The target is a TLDc domain-containing protein from Euteleostomi.

Target sequence: MGGMDCNTSTLTVIRDNCGQVFGAFCPTTLRISMSYYGTGHTFLFSFSPQLQVYEWKFSNSFFVKGSPDYLAFGGGGGLFGLWLDDGLIRGQSQRCDTFDNDVLSSSDDFLINDLEVWAIS

Starting design, an 82-residue minibinder: MRRVLVLRVRFEGGRPVAEIVIYDAEDLREPIELDDEDKEELSEAIREVDPDFEIFSDENSIRFSTTRSPLQALLFLLVALA

Folding the sequences together gives this model.
């Protein structure tokens, strides 16, 4: 198996306690790793107030990181485009260099009400 | 047939509960009805990740809960099932 599944894409969708819907697409599965992974086909999205898609800005290669303590998409300078804690209770979204994204929720910090991960092979 | 796996996490009584639902990629209107072989295969994969998972099966899905880190459980299950 090798622990890598190059044939699986994942779509992570979050609805926070304020009803905002946002997430990330990754062209690989999500896994625990000590380093960033993924490709430049990774993007962030938000439906609030209307659909926005934040694609790679070619600034760095910090696409996805699944540490034991958090899952993050996008990085640089200590900021994460989308960050989820290990309890899947809290998250954060800030402008990151990878995607030059707006904050995906209505505030920098959010509480997760629903989480879905769609794995497409 | 190409299948799409969905992991859904929600909180019930303050505990995280996950549900596994499978769709036909060509028809996302309704989940595939899981037969007993499919349910057993999923249950075995879940127990391989953590033998202390509490697993509940119903008509179209497998639901489970765990005491370990919800994030780690999610990520290990994605690797195991996808």
């Amino acid at each position: 198996m090798g622990g890598m599944d190059c044939n699986t894409s994942t779509l992570t969708v979050i609805r926070d306690n304020c009803g905002q819907v946002f997430g990330a697409f990754c062209p690989t599965t999500l896994r625990i790793s000590m380093s960033y992974y993924g490709t430049g086909h990774t993007f962030l999205f938000s439906f609030s107030p209307q659909l926005q898609v934040y694609e790679w800005k070619f600034s760095n290669s910090f696409f996805v990181k699944g540490s034991p303590d958090y899952l993050a998409f996008g990085g640089g300078g200590g900021l994460f485009g989308l960050w989820l804690d290990d309890g899947l209770i809290r998250g954060q979204s800030q402008r990151c260099d990878t995607f030059d994204n707006d904050v995906l929720s209505s505030s920098d910090d959010f509480l997760i009400n629903d989480l879905e991960v769609w794995a497409i092979s | 047939m190409r299948r799409v796996l969905v992991l859904r996490v929600r909180f019930e009584g303050g505990r995280p509960v996950a549900e596994i639902v499978i769709y036909d990629a060509e028809d996302l209107r309704e989940p595939i009805e899981l037969d007993d072989e499919d349910k057993e295969e999923l249950s075995e994969a879940i127990r391989e990740v953590d033998p202390d998972f509490e697993i509940f099966s119903d008509e179209n899905s497998i639901r489970f809960s765990t005491t370990r880190s919800p994030l780690q459980a999610l990520l290990f299950l994605l690797v195991a099932l996808a």

All structures here are computed, and every verdict on binding comes from a prediction rather than a measurement.

Trial 1. Mutations are made in the template, the best binder so far, which for now is the starting design. Its Arg8, on the first strand, forms a salt bridge with target Glu116. How does asparagine in place of Arg8 look for binding?

Result: Very poor; predicted binding deteriorates sharply. Asn8 only grazes target Leu115 and Glu116, and binder Val6 also loses Glu116. Asparagine is probably too short, and lacks the charge, to hold this glutamate.

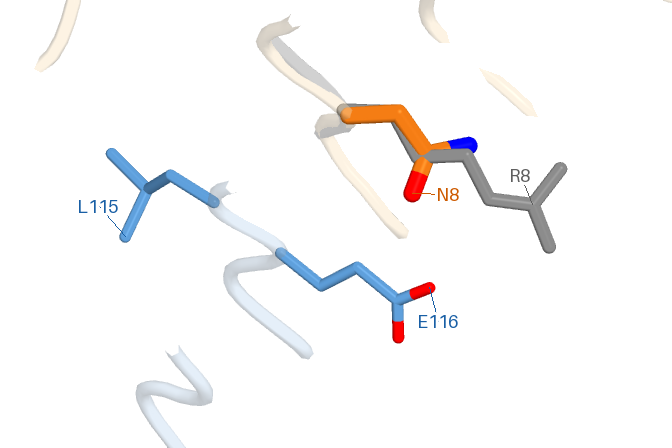
Asparagine in place of binder Arg8 near target Leu115 and Glu116, with the old side chain gray, the new one orange and target residues blue. Here and below, any dashes link polar atoms that lie close in one sampled model; the discussion ignores those that don't recur across predictions.

Trial 2. On the same strand, binder Leu5 makes a backbone hydrogen bond with target Ala119. What is the predicted effect of alanine in place of Leu5?

Result: Negative, and strongly so. The backbone bond survives, so the contacts do not explain the loss. The larger side chain may help support the strand.

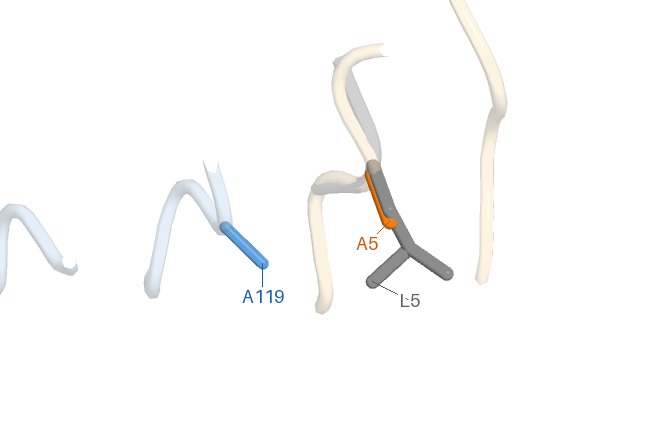
Alanine in place of binder Leu5, with target Ala119.

Trial 3. Tyr23, on the binder's second strand, rests against target Trp118. Would glutamine in place of Tyr23 be a step backward?

Result: Yes, predicted binding worsens greatly. Gln23 still reaches Trp118, but a flexible polar side chain probably covers the indole less well than an aromatic ring does.

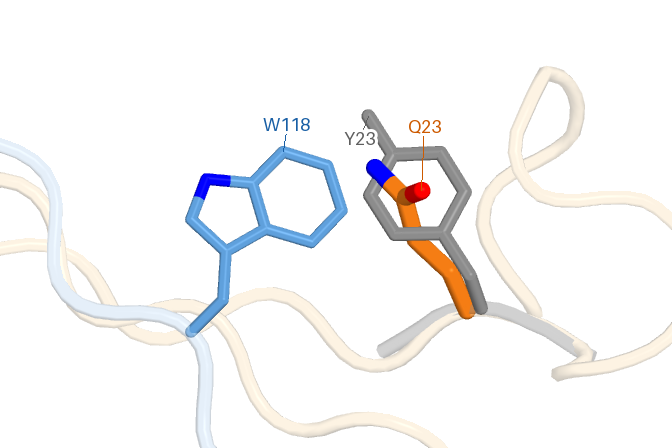
Glutamine in place of binder Tyr23, with target Trp118.

Trial 4. Binder Val4 and Val6 touch target Trp118, while Val6 and Arg8 meet Glu116. How do isoleucine in place of Val4, threonine in place of Val6 and methionine in place of Arg8 look together?

Result: Poor; modelled binding deteriorates. Ile4 and Thr6 stay on Trp118, but Thr6 leaves Glu116, and Met8 touches it without a salt bridge. The missing charge is a plausible cause, as in trial 1, though any of the mutations could contribute.

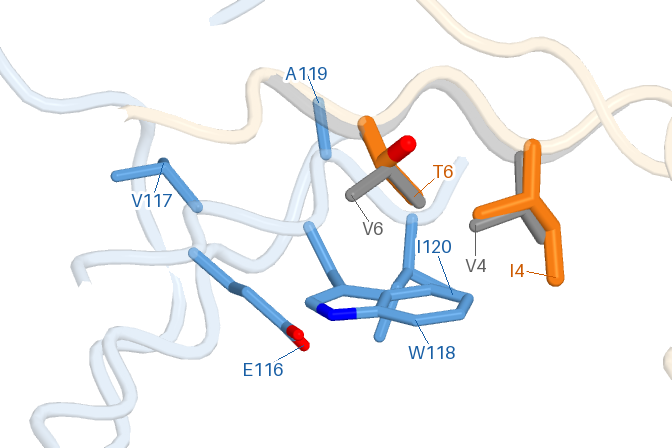
Isoleucine and threonine in place of binder Val4 and Val6, beside the target strand from Glu116 to Ile120.

Trial 5. Gln72, in the binder's second helix, touches target Ile32 and hydrogen-bonds to the backbone of target Pro68. What effect is leucine in place of Gln72 expected to have?

Result: Positive; predicted binding improves, and this design becomes the template. Leu72 gives up the hydrogen bond and lies against both Ile32 and Pro68. These nonpolar neighbours seem to suit leucine, even though binder Leu74 loses target Leu88 and binder Leu75 loses target Arg31.

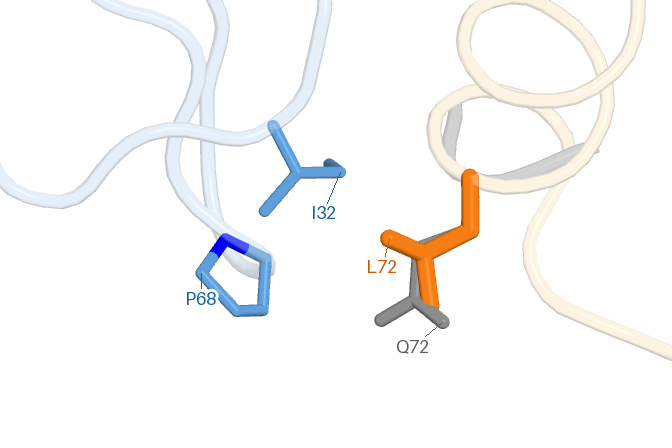
Leucine in place of binder Gln72, with target Ile32 and Pro68.

Trial 6. Binder Leu71 nestles among target Tyr70, Leu71, Asp86 and Leu88, with a backbone bond to Asp86. Binder Val4 touches Trp118, and Val79 touches Arg31. Would phenylalanine in place of Val4, tryptophan in place of Leu71 and isoleucine in place of Val79 set the binder back?

Result: Yes, a long way in the prediction. Phe4 adds target Ile120, and Trp71 adds Gly66 and a hydrogen bond to the Ser67 backbone. However, Ile79 has no steady contact, and binder Phe76 and Leu78 lose Ile32 and Leu30. The added bulk may unseat the helix.

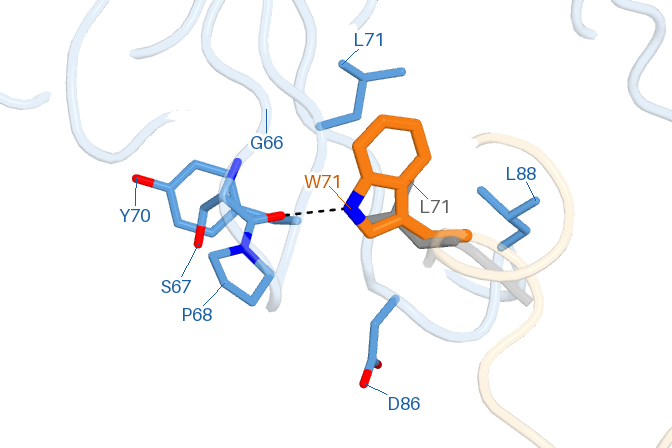
Tryptophan in place of binder Leu71, among target Gly66, Ser67, Tyr70, Leu71, Asp86 and Leu88.

Trial 7. Binder Arg8 pairs with target Glu116, Leu71 fills the pocket by Tyr70 and Leu88, and Phe76 touches Ile32. What is the outlook for glutamine in place of Arg8, methionine in place of Leu71 and leucine in place of Phe76?

Result: Poor; computed binding weakens. Met71 keeps the pocket contacts and adds target Leu84, but Gln8 replaces the salt bridge with a hydrogen bond and Leu76 loses Ile32. Either loss could matter.

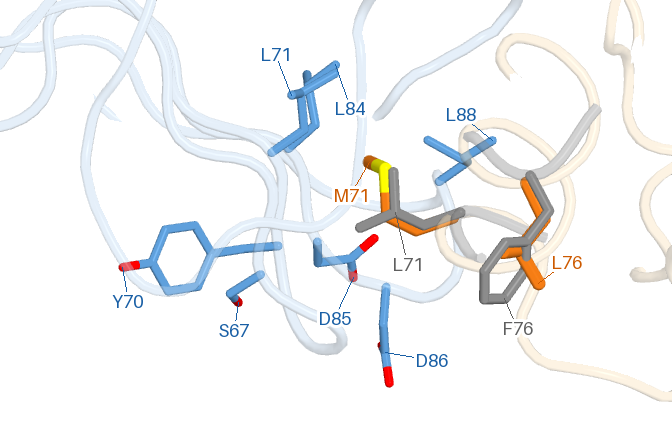
Methionine and leucine in place of binder Leu71 and Phe76, with target Tyr70, Leu71, Leu84, Asp86 and Leu88.

Trial 8. Binder Tyr23 covers target Trp118, Leu71 occupies its pocket, and Val79 meets Arg31. What is the predicted effect of valine in place of Tyr23, asparagine in place of Leu71 and tyrosine in place of Val79?

Result: Strongly negative, and the binder shifts on the target. Tyr79 finds a new patch that includes target Thr8, Leu30 and Ala119, and hydrogen-bonds to Thr10, but Val23 and Asn71 hardly reach their partners. The new patch apparently cannot replace two hydrophobic anchors.

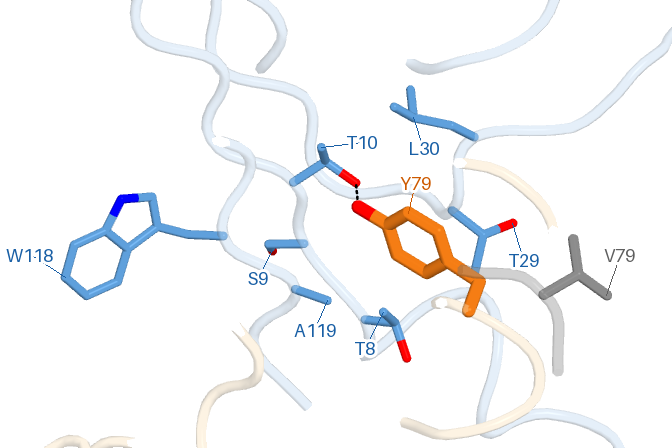
Tyrosine in place of binder Val79, with target Thr8, Thr10, Thr29, Leu30 and Ala119.

Trial 9. Binder Phe11 touches target Ile89 and Phe76 touches Ile32, while Glu41, in the first helix, has no steady target contact. Would tyrosine in place of Phe11, arginine in place of Glu41 and tyrosine in place of Phe76 be a step backward?

Result: No, a predicted step forward, and all three mutations enter the template. Both tyrosines keep their rings' contacts, Tyr11 adds a hydrogen bond to the target Gly87 backbone, and binder Val9 gains Leu88. Arg41 stays off the target. The new bond is an appealing explanation, but no mutation is tested alone.

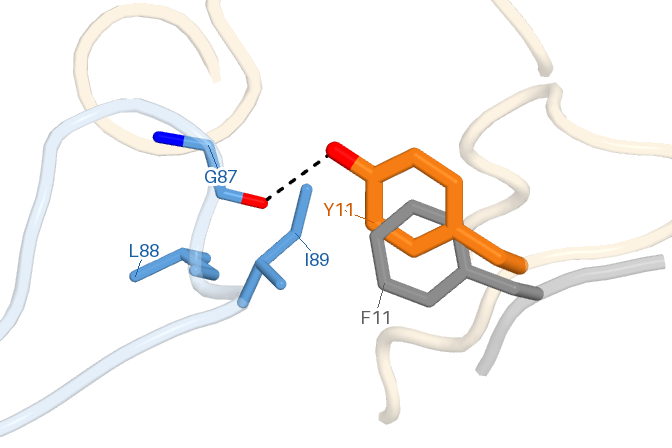
Tyrosine in place of binder Phe11, with target Gly87, Leu88 and Ile89.

Trial 10. Binder Arg10, on the first strand, makes no lasting contact with the target. How does threonine in place of Arg10 look?

Result: Very poor; expected binding falls steeply. Thr10 merely brushes target Asp114. Binder Tyr11 trades its Gly87 bond for one to the Leu88 backbone, and Val9 loses Leu88. The arginine may help position the strand or offer favorable charge near Asp114, but the contacts do not settle this.

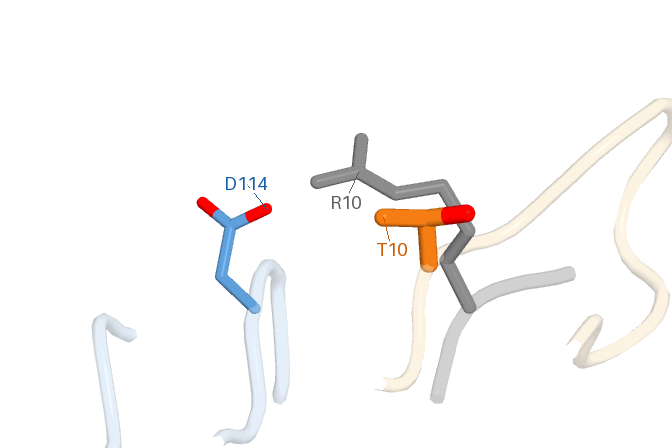
Threonine in place of binder Arg10, with target Asp114.

Trial 11. Binder Val9 touches target Leu88 and bonds to the Leu115 backbone, whereas Arg10 and the loop residue Arg68 have no steady partners. What effect is predicted for isoleucine in place of Val9, threonine in place of Arg10 and proline in place of Arg68?

Result: Negative. Ile9 keeps the backbone bond but leans on Leu115 instead of Leu88. Pro68 makes no steady contact, and neighbouring Ser69 loses its bond to target Asp86. Thr10, unfavorable alone, is a likely contributor.

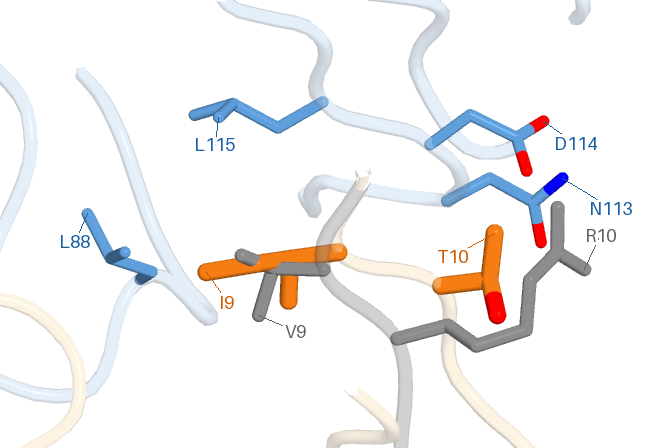
Isoleucine and threonine in place of binder Val9 and Arg10, with target Leu88, Asn113, Asp114 and Leu115.

Trial 12. Binder Tyr11 engages target Gly87 and Ile89, Tyr76 touches Ile32, and the terminal Ala82 skims Cys6, Thr8 and Thr29. Would threonine in place of Tyr11, histidine in place of Tyr76 and tyrosine in place of Ala82 be a setback?

Result: Yes, modelled binding worsens. His76 retains Ile32, and Tyr82 settles on target Thr8, Ala119 and Ser121. Thr11, however, loses the Gly87 bond and scarcely reaches Ile89, which may outweigh those additions.

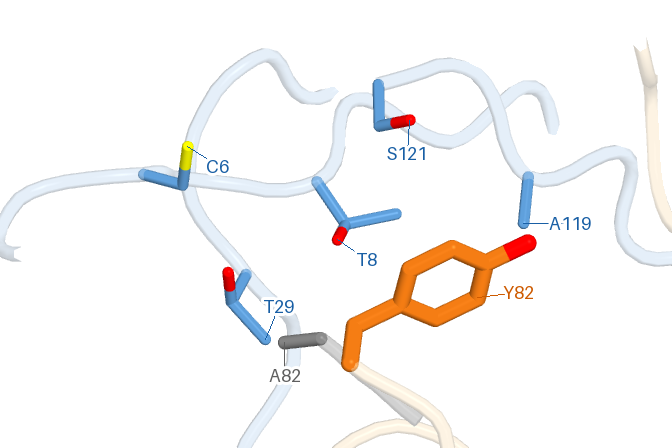
Tyrosine in place of binder Ala82, with target Cys6, Thr8, Thr29, Ala119 and Ser121.

Trial 13. Leu42, in the binder's first helix, has no steady target contact. How does isoleucine in place of Leu42 look for binding?

Result: Unremarkable, with predicted binding about unchanged, so the template stays. Ile42 is also off the interface, where a similar hydrophobic side chain is apparently tolerated.

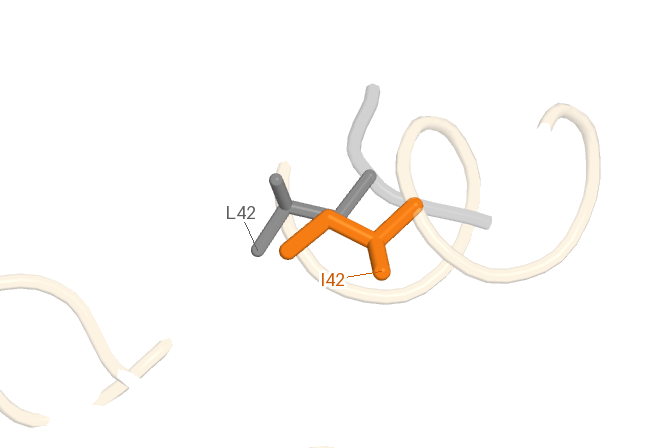
Isoleucine in place of binder Leu42, with no target residue close enough to draw.

Trial 14. Binder Val9 rests on target Leu88 and bonds to the Leu115 backbone. What is the predicted effect of isoleucine in place of Val9 on its own?

Result: Neutral, and the template keeps valine. Ile9 preserves both interactions, so either branched side chain seems to fit. This points to the other mutations as the trouble in trial 11.

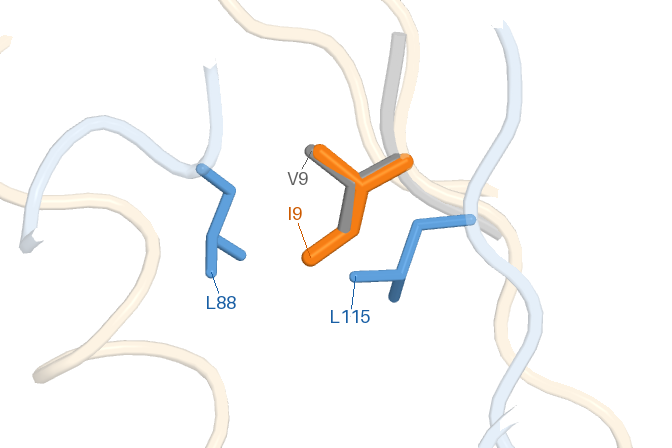
Isoleucine in place of binder Val9, with target Leu88 and Leu115.

Trial 15. Binder Arg8 pairs with target Glu116, Leu71 sits by Tyr70 and Leu88, and Ala82 lightly touches the Thr8 region. Would tyrosine in place of Arg8, tyrosine in place of Leu71 and valine in place of Ala82 be a step backward?

Result: Yes, a large one by prediction. Tyr71 spreads along the target from Ser67 to Tyr70, hydrogen-bonding to both their backbones, and Val82 touches Thr8. Tyr8 meets Glu116 but cannot form a salt bridge. That loss, or crowding in the pocket, could explain the drop.

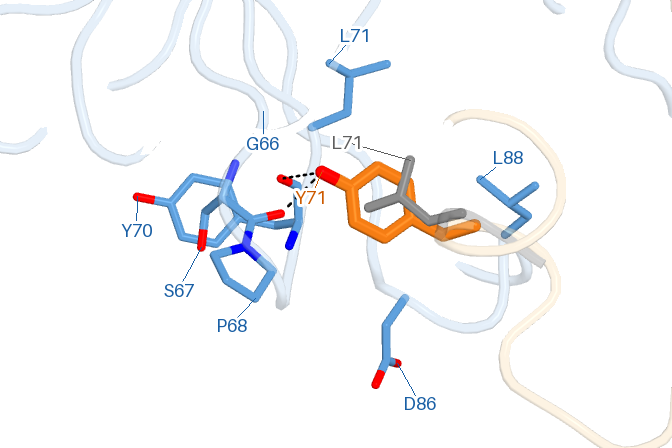
Tyrosine in place of binder Leu71, with target Ser67, Pro68, Asp69, Tyr70, Leu71, Asp86 and Leu88.

Trial 16. Leu75, in the binder's second helix, contacts target Leu30, Arg31, Ile32 and Gly66. What is the outlook for methionine in place of Leu75?

Result: Little changes in predicted binding, and leucine stays. Met75 loses Leu30 but keeps the rest, suggesting that a flexible nonpolar side chain of similar size serves here too.

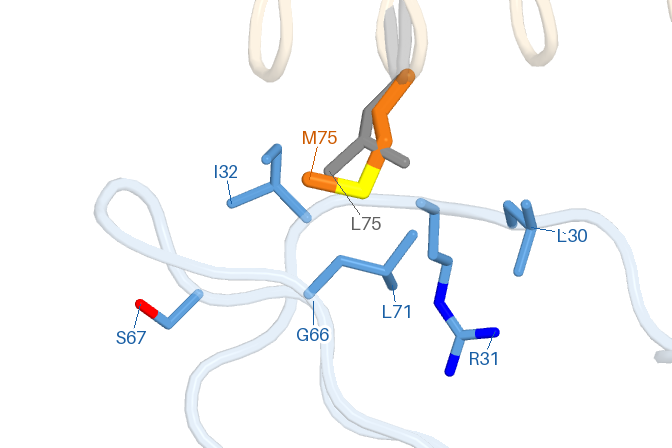
Methionine in place of binder Leu75, with target Leu30, Arg31, Ile32 and Gly66.

Trial 17. Binder Leu5 lies against target Ala119, Arg8 pairs with Glu116, and Tyr11 engages Gly87 and Ile89. What effect is expected from methionine in place of Leu5, lysine in place of Arg8 and arginine in place of Tyr11?

Result: Negative; predicted binding declines. Met5 and Arg11 reproduce the old contacts, while Lys8 touches Glu116 without a salt bridge. Positive charge alone may not replace arginine's reach and geometry, although the other mutations could share the blame.

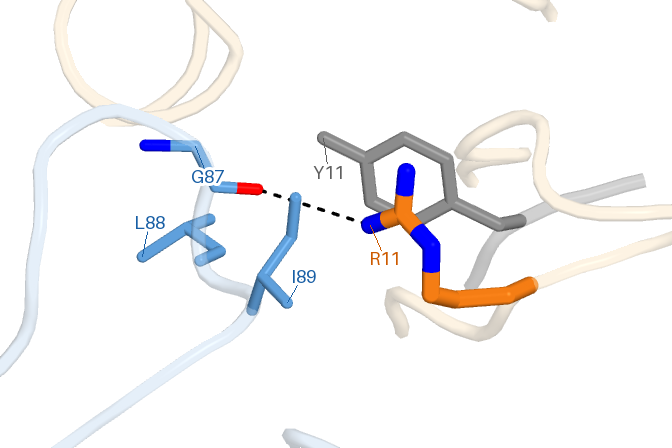
Arginine in place of binder Tyr11, with target Gly87, Leu88 and Ile89.

Trial 18. Binder Val9 and Leu71 both touch target Leu88, and Leu74 touches Val117. Would serine in place of Val9, aspartate in place of Leu71 and arginine in place of Leu74 set the binder back?

Result: Yes, computed binding worsens greatly, and the binder shifts. Ser9 keeps only its backbone bond, Asp71 hardly meets the target, and Arg74 loses Val117. Binder Leu72 takes over some pocket contacts. Polar groups probably suit this hydrophobic surface badly, and target Asp86 may repel Asp71.

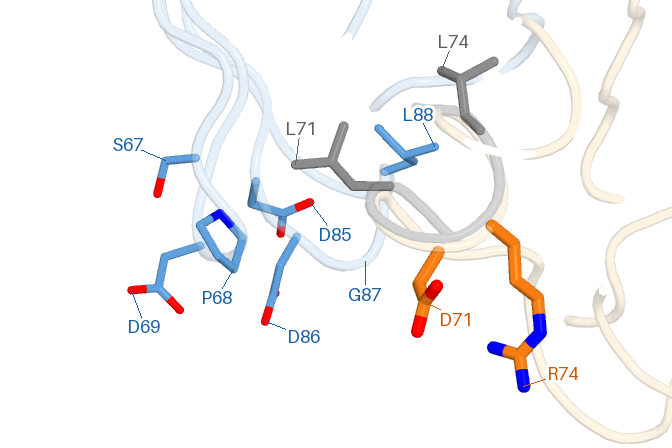
Aspartate and arginine in place of binder Leu71 and Leu74, with target Asp86, Gly87 and Leu88.

Trial 19. Binder Arg2 grazes target Ile120 and Ser121, Arg3 has no steady partner, and Val79 touches Arg31. How do methionine in place of Arg2, tyrosine in place of Arg3 and isoleucine in place of Val79 look?

Result: Very poor; predicted binding deteriorates markedly. All three new residues make only glancing contacts, and binder Leu5 and Leu75 lose packing against Ala119 and Gly66. Ile79 also fails to settle in trial 6, so it may fit badly, but removing two positive charges could matter too.

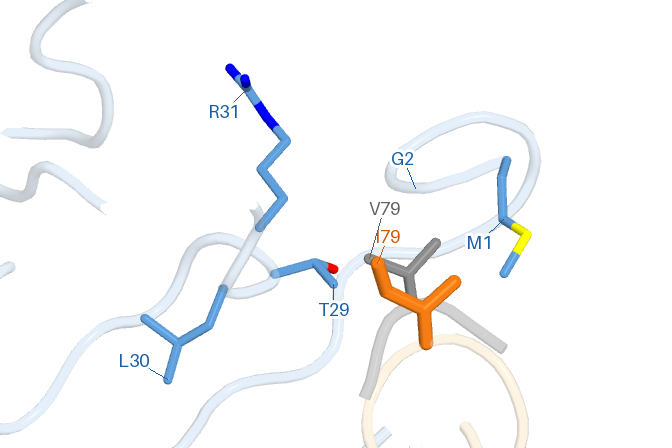
Isoleucine in place of binder Val79, with target Thr29, Leu30 and Arg31.

The best design comes from trial 9, with tyrosine in place of Phe11 and Phe76, arginine in place of Glu41 and leucine in place of Gln72. Its modelled interface is confident, and its predicted binding is far better than that of the starting design.

Final sequence: MRRVLVLRVRYEGGRPVAEIVIYDAEDLREPIELDDEDKERLSEAIREVDPDFEIFSDENSIRFSTTRSPLLALLYLLVALA

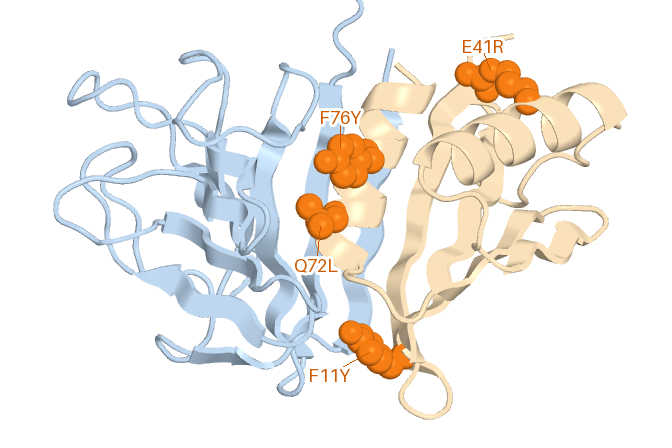
The whole final complex, with the target pale blue, the binder pale orange and side chains that differ from the start as orange spheres.

The predictions favor a binder strand whose positions 5, 7 and 9 pair by backbone hydrogen bonds with target Ala119, Val117 and Leu115. Along it, they favor leucine over alanine at 5, arginine at 8 for Glu116, valine or isoleucine at 9, and arginine over threonine at 10. Target Trp118 is covered by binder Val4, Val6 and an aromatic ring at 23. Tyrosine at 11 offers both packing on Ile89 and a bond to Gly87, though its individual benefit is unproven.

On the second helix, the predictions favor nonpolar side chains of moderate size: leucine at 71 for the pocket by target Tyr70 and Leu88, leucine at 72 for Ile32 and Pro68, and leucine or methionine at 75. Binder Leu74 and Leu78 cover target Val117, a ring at 76 meets Ile32, and Val79 meets Arg31.

They argue against breaking the Glu116 salt bridge, shrinking Leu5 or losing the ring at 23. Polar residues at 9, 71 or 74, large rings at 71 and isoleucine at 79 also look unfavorable, although these appear only alongside other mutations. Extra contacts do not reliably improve predicted binding when existing anchors are lost.